Point mutations in a minibinder against an Oscillibacter DUF3783 protein

A leucine at the start of a helix marks the site studied here on the DUF3783 domain-containing protein from Oscillibacter. In the starting model, a helical minibinder of 65 residues covered this leucine and its neighbouring alanines, crossed a strand and reached a helix near the target's C terminus.

Target sequence: MAGKILLFGFEDLPAILAVSAAAEPFGAEAVPVARGDYGRPIAALAGLEGGAGVPYAGGPLGGRMMVLCGLEDRLAALLPVLAQAGAGPDCLKAVLTDHNRGWNALRLFEELSRERRALSGK

Starting binder sequence: MSEEEKKRRRVELYFKGIVEAIDNKSIFRLLVKQMTEEEKKEAKKLLEKHSEPAFELFERVLKEE

In silico complex, binder last:
């Protein structure tokens, strides 16, 4: 699949542009996700399937998150570049997988947040 | 570039990516799985020397195999 980086909670245009510029040499398109789309399956947001999901009218996630789609072979090189562009450890990150492809942004954000807390408490 | 130098550069690349992923276990695990056993051995030495938290997570991920 073509490389995509789904962006959640990126409300600052310069931040979005910085990630987009950093991703371009990796053949990746940055795709900002509107809050109204937070109820859609991650795979649908990546353009891999249809699905309107449940309309979302709630609040923000509470932080920044990104989903890396089709970029697994380039992750080791990509992560430091994203950090230099301002999307470092403070931005939760996931790879799109068969396991999480049917989740929405709220579920994924909660899971990543729980994982981070578990690493800190270990 | 010699074969030894290519190996060293790839290990260094993965070391940097792994340290950057310390707060993202699923990504950390994916990076670890992409390395050969020889590369894991060398990366472990770098992690132990330079980042105790990443070294501990690296050890934990290896055990979950």
């Amino acid at each position: 699949m073509a490389g995509k980086i789904l962006l959640f909670g990126f409300e600052d245009l310069p931040a979005i542009l910085a990630v987009s510029a950093a991703a371009e040499p990796f053949g990746a398109e940055a795709v900002p996700v509107a809050r109204g789309d937070y109820g859609r399956p991650i795979a649908a947001l990546a353009g891999l399937e249809g699905g309107a999901g449940v309309p979302y009218a709630g609040g923000p996630l509470g932080g920044r998150m990104m989903v890396l789609c089709g970029l697994e072979d380039r992750l080791a090189a990509l992560l430091p570049v994203l950090a230099q562009a301002g999307a470092g450890p403070d931005c939760l990150k996931a790879v799109l997988t068969d396991h999480n492809r049917g989740w929405n942004a709220l579920r994924l954000f909660e899971e990543l947040s729980r994982e981070r807390r578990a690493l800190s408490g270990k | 570039m010699s074969e030894e130098e290519k190996k060293r550069r790839r290990v260094e690349l993965y070391f940097k990516g792994i340290v950057e992923a310390i707060d993202n276990k699923s990504i950390f695990r994916l990076l670890v799985k992409q390395m050969t056993e020889e590369e894991k051995k060398e990366a472990k030495k770098l992690l132990e020397k330079h980042s105790e938290p990443a070294f501990e997570l690296f050890e934990r991920v290896l055990k979950e195999e």

All structures were predicted, and every verdict on binding was computed from their interfaces rather than measured. Each mutant was made from, and compared with, the best design so far, called the template.

1. The mutation L30→F put an aromatic ring in the binder's second helix, where leucine had rested against target L75 and V95. It was expected to hurt binding severely. The mutant could not be placed on the target with confidence, perhaps because the ring was too broad for the space.

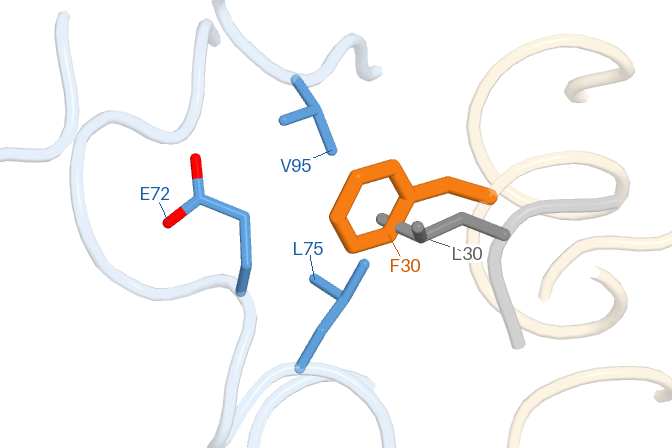
L30→F near target E72, L75 and V95, with the old side chain in gray, the new one in orange and target residues in blue. Each close-up shows one of several predicted models, with close polar atoms joined by dashes; the discussion ignores those that don't recur across predictions.

2. In the binder's first helix, L13→F replaced a leucine that lay over target A76 and A77. This too was expected to hurt badly. No reliable complex emerged, and a rigid, purely nonpolar ring may fit poorly against two alanines, whose short side chains leave the backbone close to the surface.

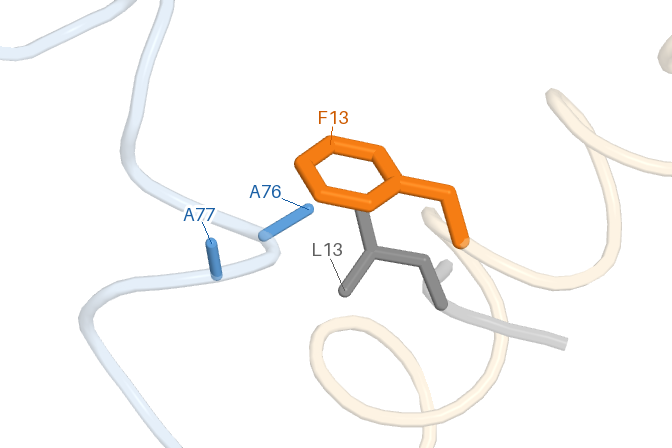
L13→F beside target A76 and A77.

3. Binder K25 touched target E115 and L119, and its backbone formed a hydrogen bond with E115. The mutation K25→H was predicted to hurt greatly. The binding mode became uncertain, possibly because histidine lacks both lysine's long, flexible stem and its dependable positive charge beside the glutamate.

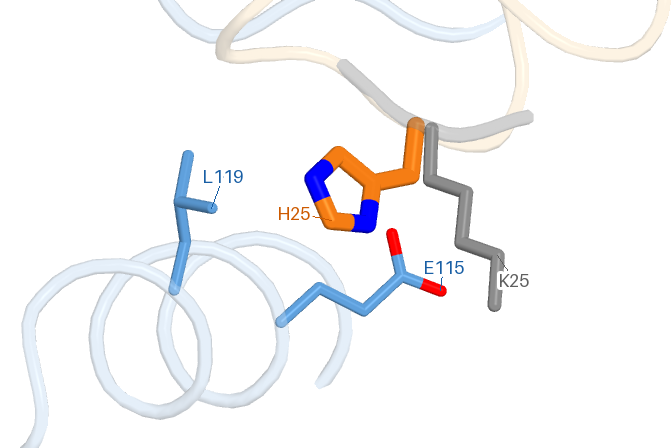
K25→H with target E115 and L119.

4. With I27→Y, tyrosine replaced a second-helix isoleucine that sat against the target's strand at K93 and A94. Predicted binding was badly hurt, and no convincing arrangement was found. The longer side chain probably had too little room between binder helix and target strand.

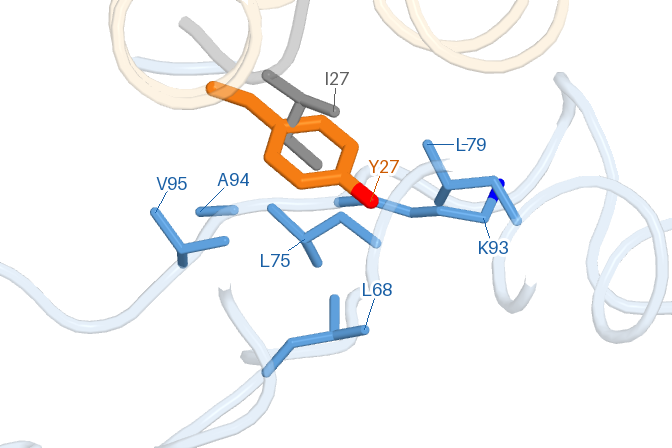
I27→Y among target L75, K93, A94 and V95.

5. The mutation L13→M exchanged the binder leucine over target A76 and A77 for an unbranched side chain. It was expected to help greatly, and this mutant became the template. Methionine kept both alanine contacts, while binder S26 gained a hydrogen bond to target E115. Binder I27 lost contact with target A94, as did binder L30 with target L75. Methionine's flexibility may have let the whole binder settle into a better position.

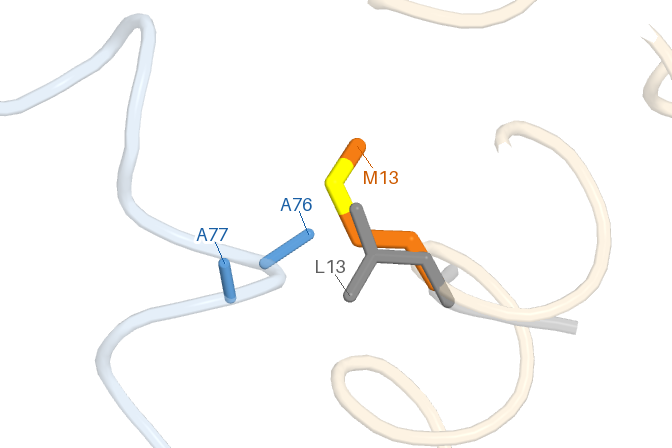
L13→M beside target A76 and A77.

6. Binder D23, in the loop between the first two helices, only grazed target P89, R116 and L119. Making it hydrophobic through D23→I was expected to hurt severely. The model gave no dependable placement. Aspartate often stabilizes turns, so a β-branched replacement may have distorted the loop.

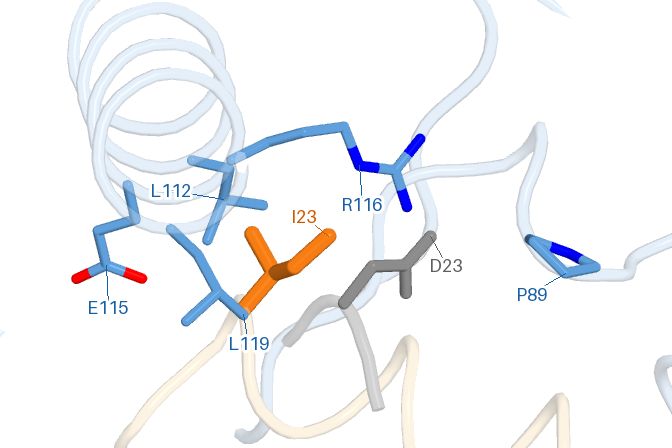
D23→I near target P89, E115, R116 and L119.

7. In the same binder loop, I22→A shortened a side chain that made only glancing contact with target L119. The mutation was expected neither to help nor to hurt, and the template was kept. Alanine brushed L119 much as isoleucine had, suggesting that the extra carbons contributed little.

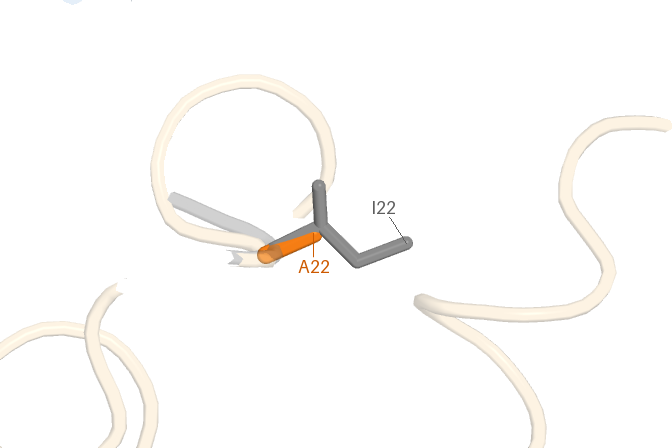
I22→A, with no target residue close enough to be drawn.

8. The mutation Q34→K placed a positive charge in the binder's second helix, where glutamine had hydrogen-bonded to the backbone of target E72. It was expected to hurt by a wide margin. Lysine leaned on E72 and formed a salt bridge with target D73, but the hydrogen bond was gone. The ion pair was apparently a poor trade, as often happens where water competes for the charges.

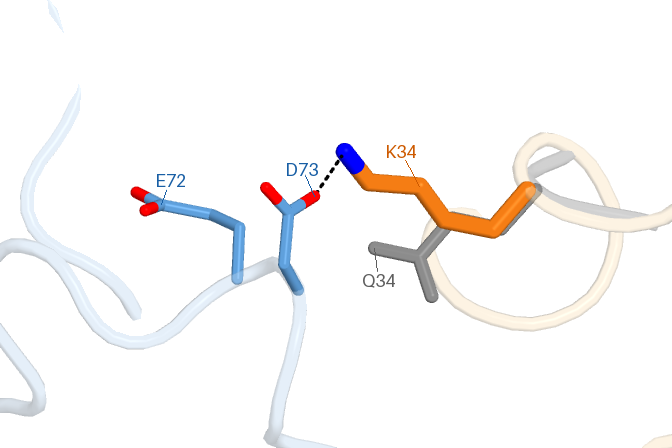
Q34→K beside target E72 and D73.

9. In the template, binder I27 now contacted target L75 and K93, and I27→E introduced an acid there. The mutation was predicted to hurt sharply, leaving no trustworthy complex. Although glutamate can pair with lysine, the cost of burying its charge beside a leucine probably outweighed any attraction.

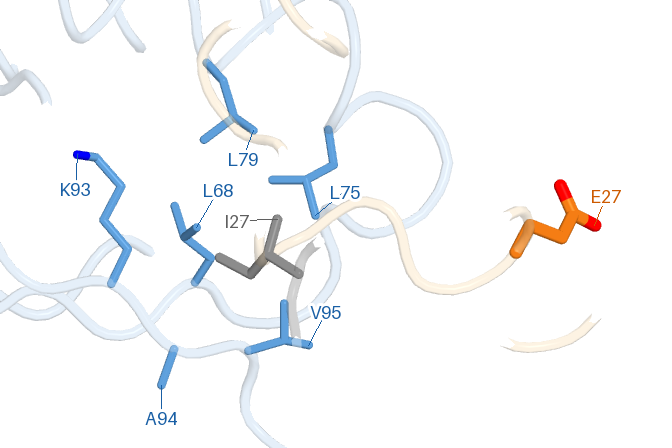
I27→E laid onto the template's pose, among target L75, L79, K93 and V95.

10. The mutation D23→S removed the charge from the binder loop residue that skimmed target P89, R116 and L119. It was expected to hurt, though less than isoleucine had. Serine lay against R116, the backbone of binder K25 bonded to target E115, and binder I27 regained target A94, but the S26 bond to E115 was lost. A small polar residue may have partly preserved the loop while giving up aspartate's attraction to the arginine.

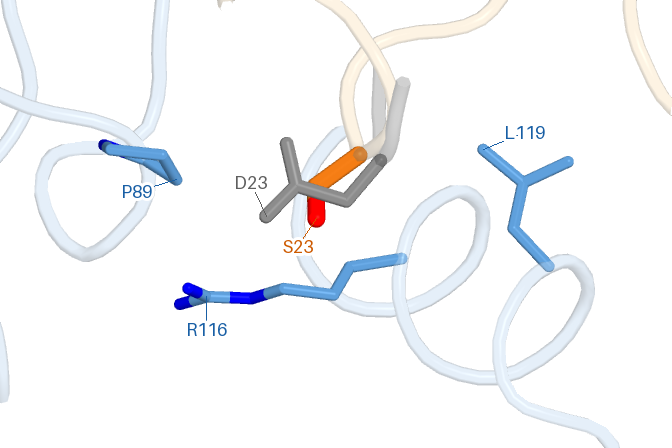
D23→S near target P89, R116 and L119.

11. Binder E20, in the first helix, stretched across target L79, P80 and A83, and E20→I offered these nonpolar residues a nonpolar partner. The change was expected to hurt heavily. The binder had no well-defined position afterwards. Glutamate may have covered the patch with its slender stem while keeping its charge in water, a shape that isoleucine could not copy.

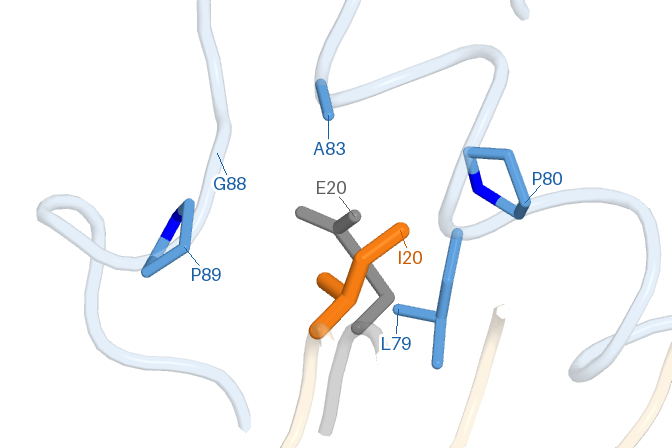
E20→I with target L79, P80, A83 and P89.

12. The mutation G17→Y added a large side chain to the binder's first helix, where glycine scarcely reached target A76, L79 and P80. Modelled binding was severely hurt, with no credible fit. The absence of a side chain was probably what allowed the binder and target helices to approach so closely.

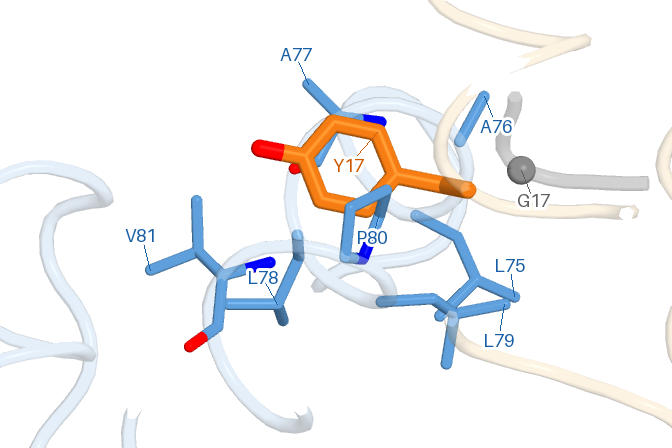
G17→Y laid onto the template's pose, facing target A76, L79 and P80.

13. The mutation I27→Y was next made in the M13 template, where the isoleucine touched target L75 and K93. Once again it was expected to hurt greatly, and the complex was unresolved. The same result in both backgrounds supported the idea that space at this position was limited.

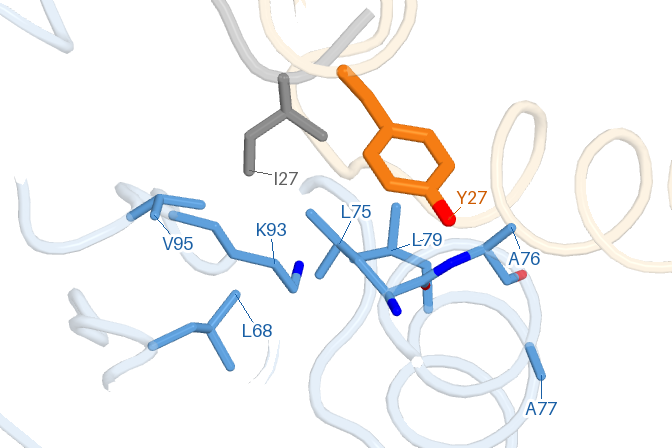
I27→Y laid onto the template's pose, among target L75, L79, K93 and V95.

14. With D23→Y, an aromatic residue replaced the binder aspartate on the fringe of target P89, R116 and L119. This was expected to hurt badly. Tyrosine rested on R116, binder N24 and I27 picked up target K93 and A94 respectively, and the backbone of binder K25 bonded to target E115. As with serine, the S26 bond to E115 disappeared, so the added contacts may have reflected a less favorable loop position.

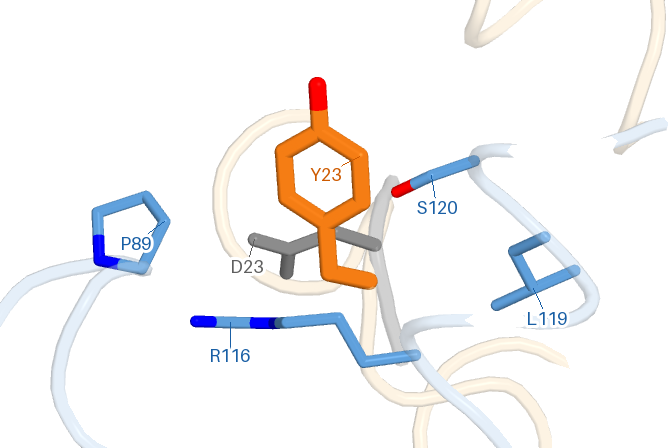
D23→Y near target P89, R116, L119 and S120.

15. Binder L31, in the second helix, covered target L75 and A76. Enlarging it through L31→Y was predicted to hurt severely. No reliable docking remained, and crowding seemed the likely cause, as with the rings tried at binder positions 27 and 30.

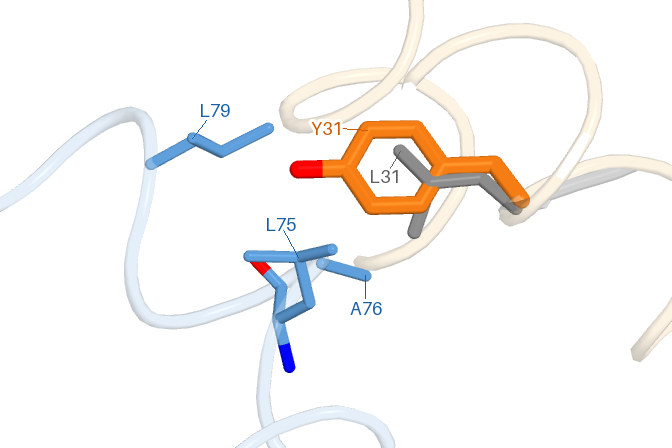
L31→Y laid onto the template's pose, beside target L75, A76 and L79.

16. The mutation S26→I replaced a binder serine that hydrogen-bonded to target E115 through both backbone and side chain. It was expected to hurt. Isoleucine still touched E115 but made neither bond, which suggested that nonpolar contact could not replace donors suited to a carboxylate.

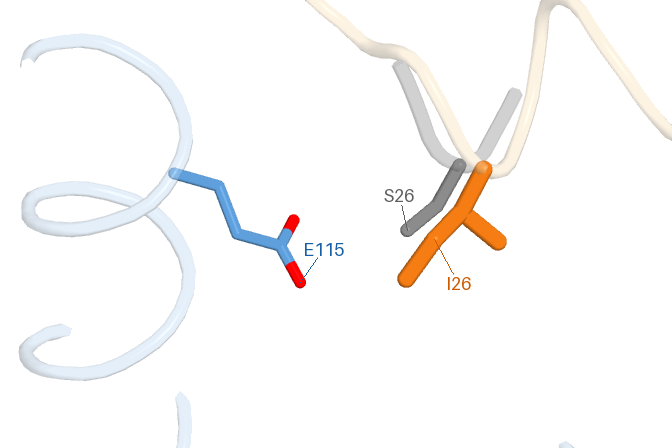
S26→I beside target E115.

17. Binder I18, in the first helix, had no consistent contact with the target, and I18→L merely moved the branch in its side chain. The mutation was expected to help, and it joined M13 in the template. Leucine made no lasting target contact either, so the contacts did not explain the gain. Its greater preference for helices, or better packing within the binder, may have contributed.

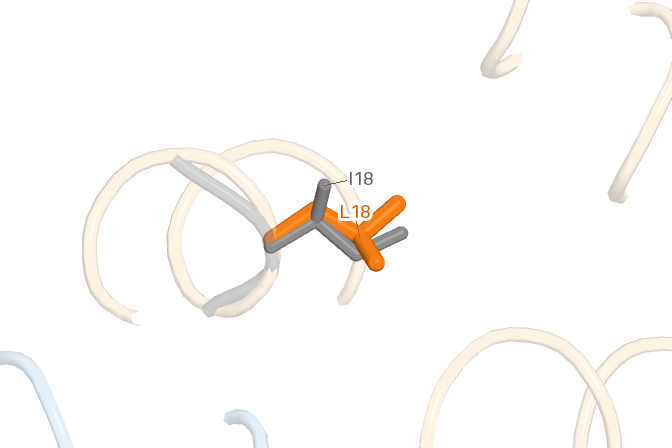
I18→L, with no target residue near enough to be drawn.

18. The mutation K16→F put a ring in the binder's first helix, where lysine lightly brushed target P80. It was expected to make no real difference and was not carried forward. Phenylalanine also only skirted P80, although binder L30 gained contact with target V95. The position probably lay too far toward the rim for the ring to stack on the proline.

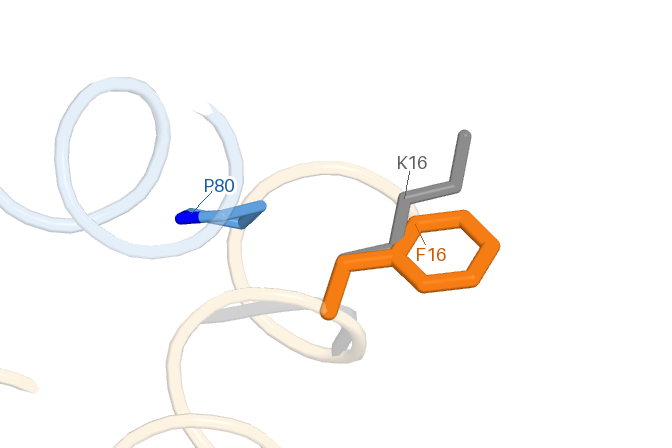
K16→F near target P80.

19. The mutation M13→Y replaced the binder methionine lying over target A76 and A77. It was expected to hurt, and methionine stayed. Tyrosine kept both alanine contacts, reached target R74 and hydrogen-bonded to the backbone of target D73, L75 and A76. Binder K25 and L30 also gained contacts, but binder Y14 lost its hold on A76. The polar bonds may have partly offset an awkward ring, a compensation that phenylalanine's side chain could not offer.

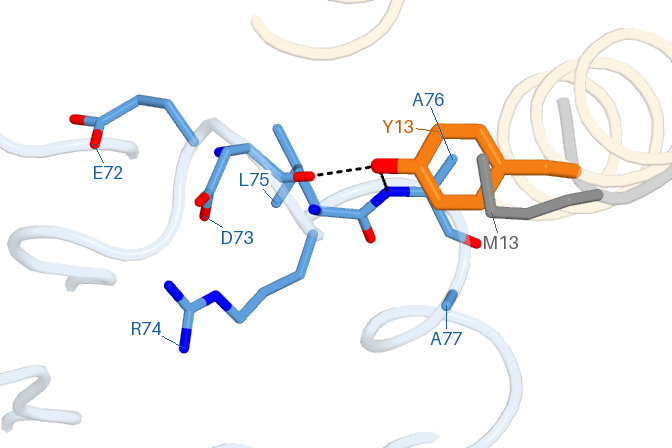
M13→Y with target D73, R74, L75, A76 and A77.

The best design overall was mutant 17, which carried L13→M and I18→L. Its interface was modelled with confidence, and its predicted binding was far better than that of the starting design.

Final binder sequence: MSEEEKKRRRVEMYFKGLVEAIDNKSIFRLLVKQMTEEEKKEAKKLLEKHSEPAFELFERVLKEE

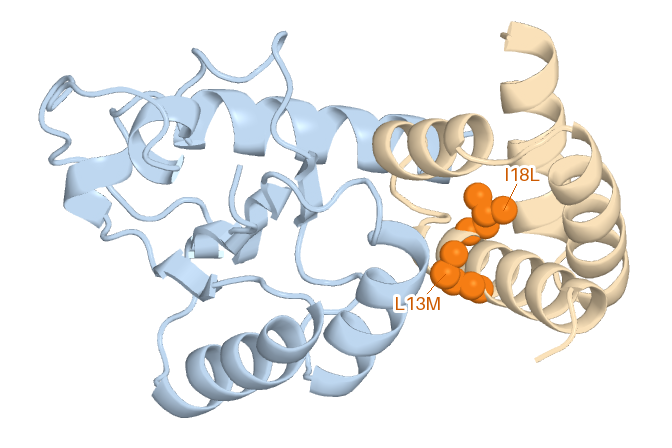
The final complex, with the target in pale blue, the binder in pale orange and the side chains from L13→M and I18→L as orange spheres.

Against this target, the predictions favored aliphatic side chains at the centre of the interface. Flexible binder M13 suited target A76 and A77, with binder Y14 also on A76. Binder I27 met target L75, K93 and V95, and binder L31 covered L75 and A76. Leucine was preferred at binder positions 18 and 30, glycine at 17, and glutamate at 20, across target L79, P80 and A83.

Around this centre, the favored design made hydrogen bonds from binder N24 and Q34 to the backbone of target K93 and E72 respectively, and from binder S26 to target E115. It also kept binder D23 in the loop and K25 against target L119, while binder positions 16 and 22 tolerated the changes tried. The predictions argued against aromatic rings at binder positions 13, 17, 23, 25, 27, 30 and 31, an acid at 27, lysine at 34, and isoleucine in place of the polar residues at 20, 23 and 26. Additional contacts alone were no assurance of better predicted binding.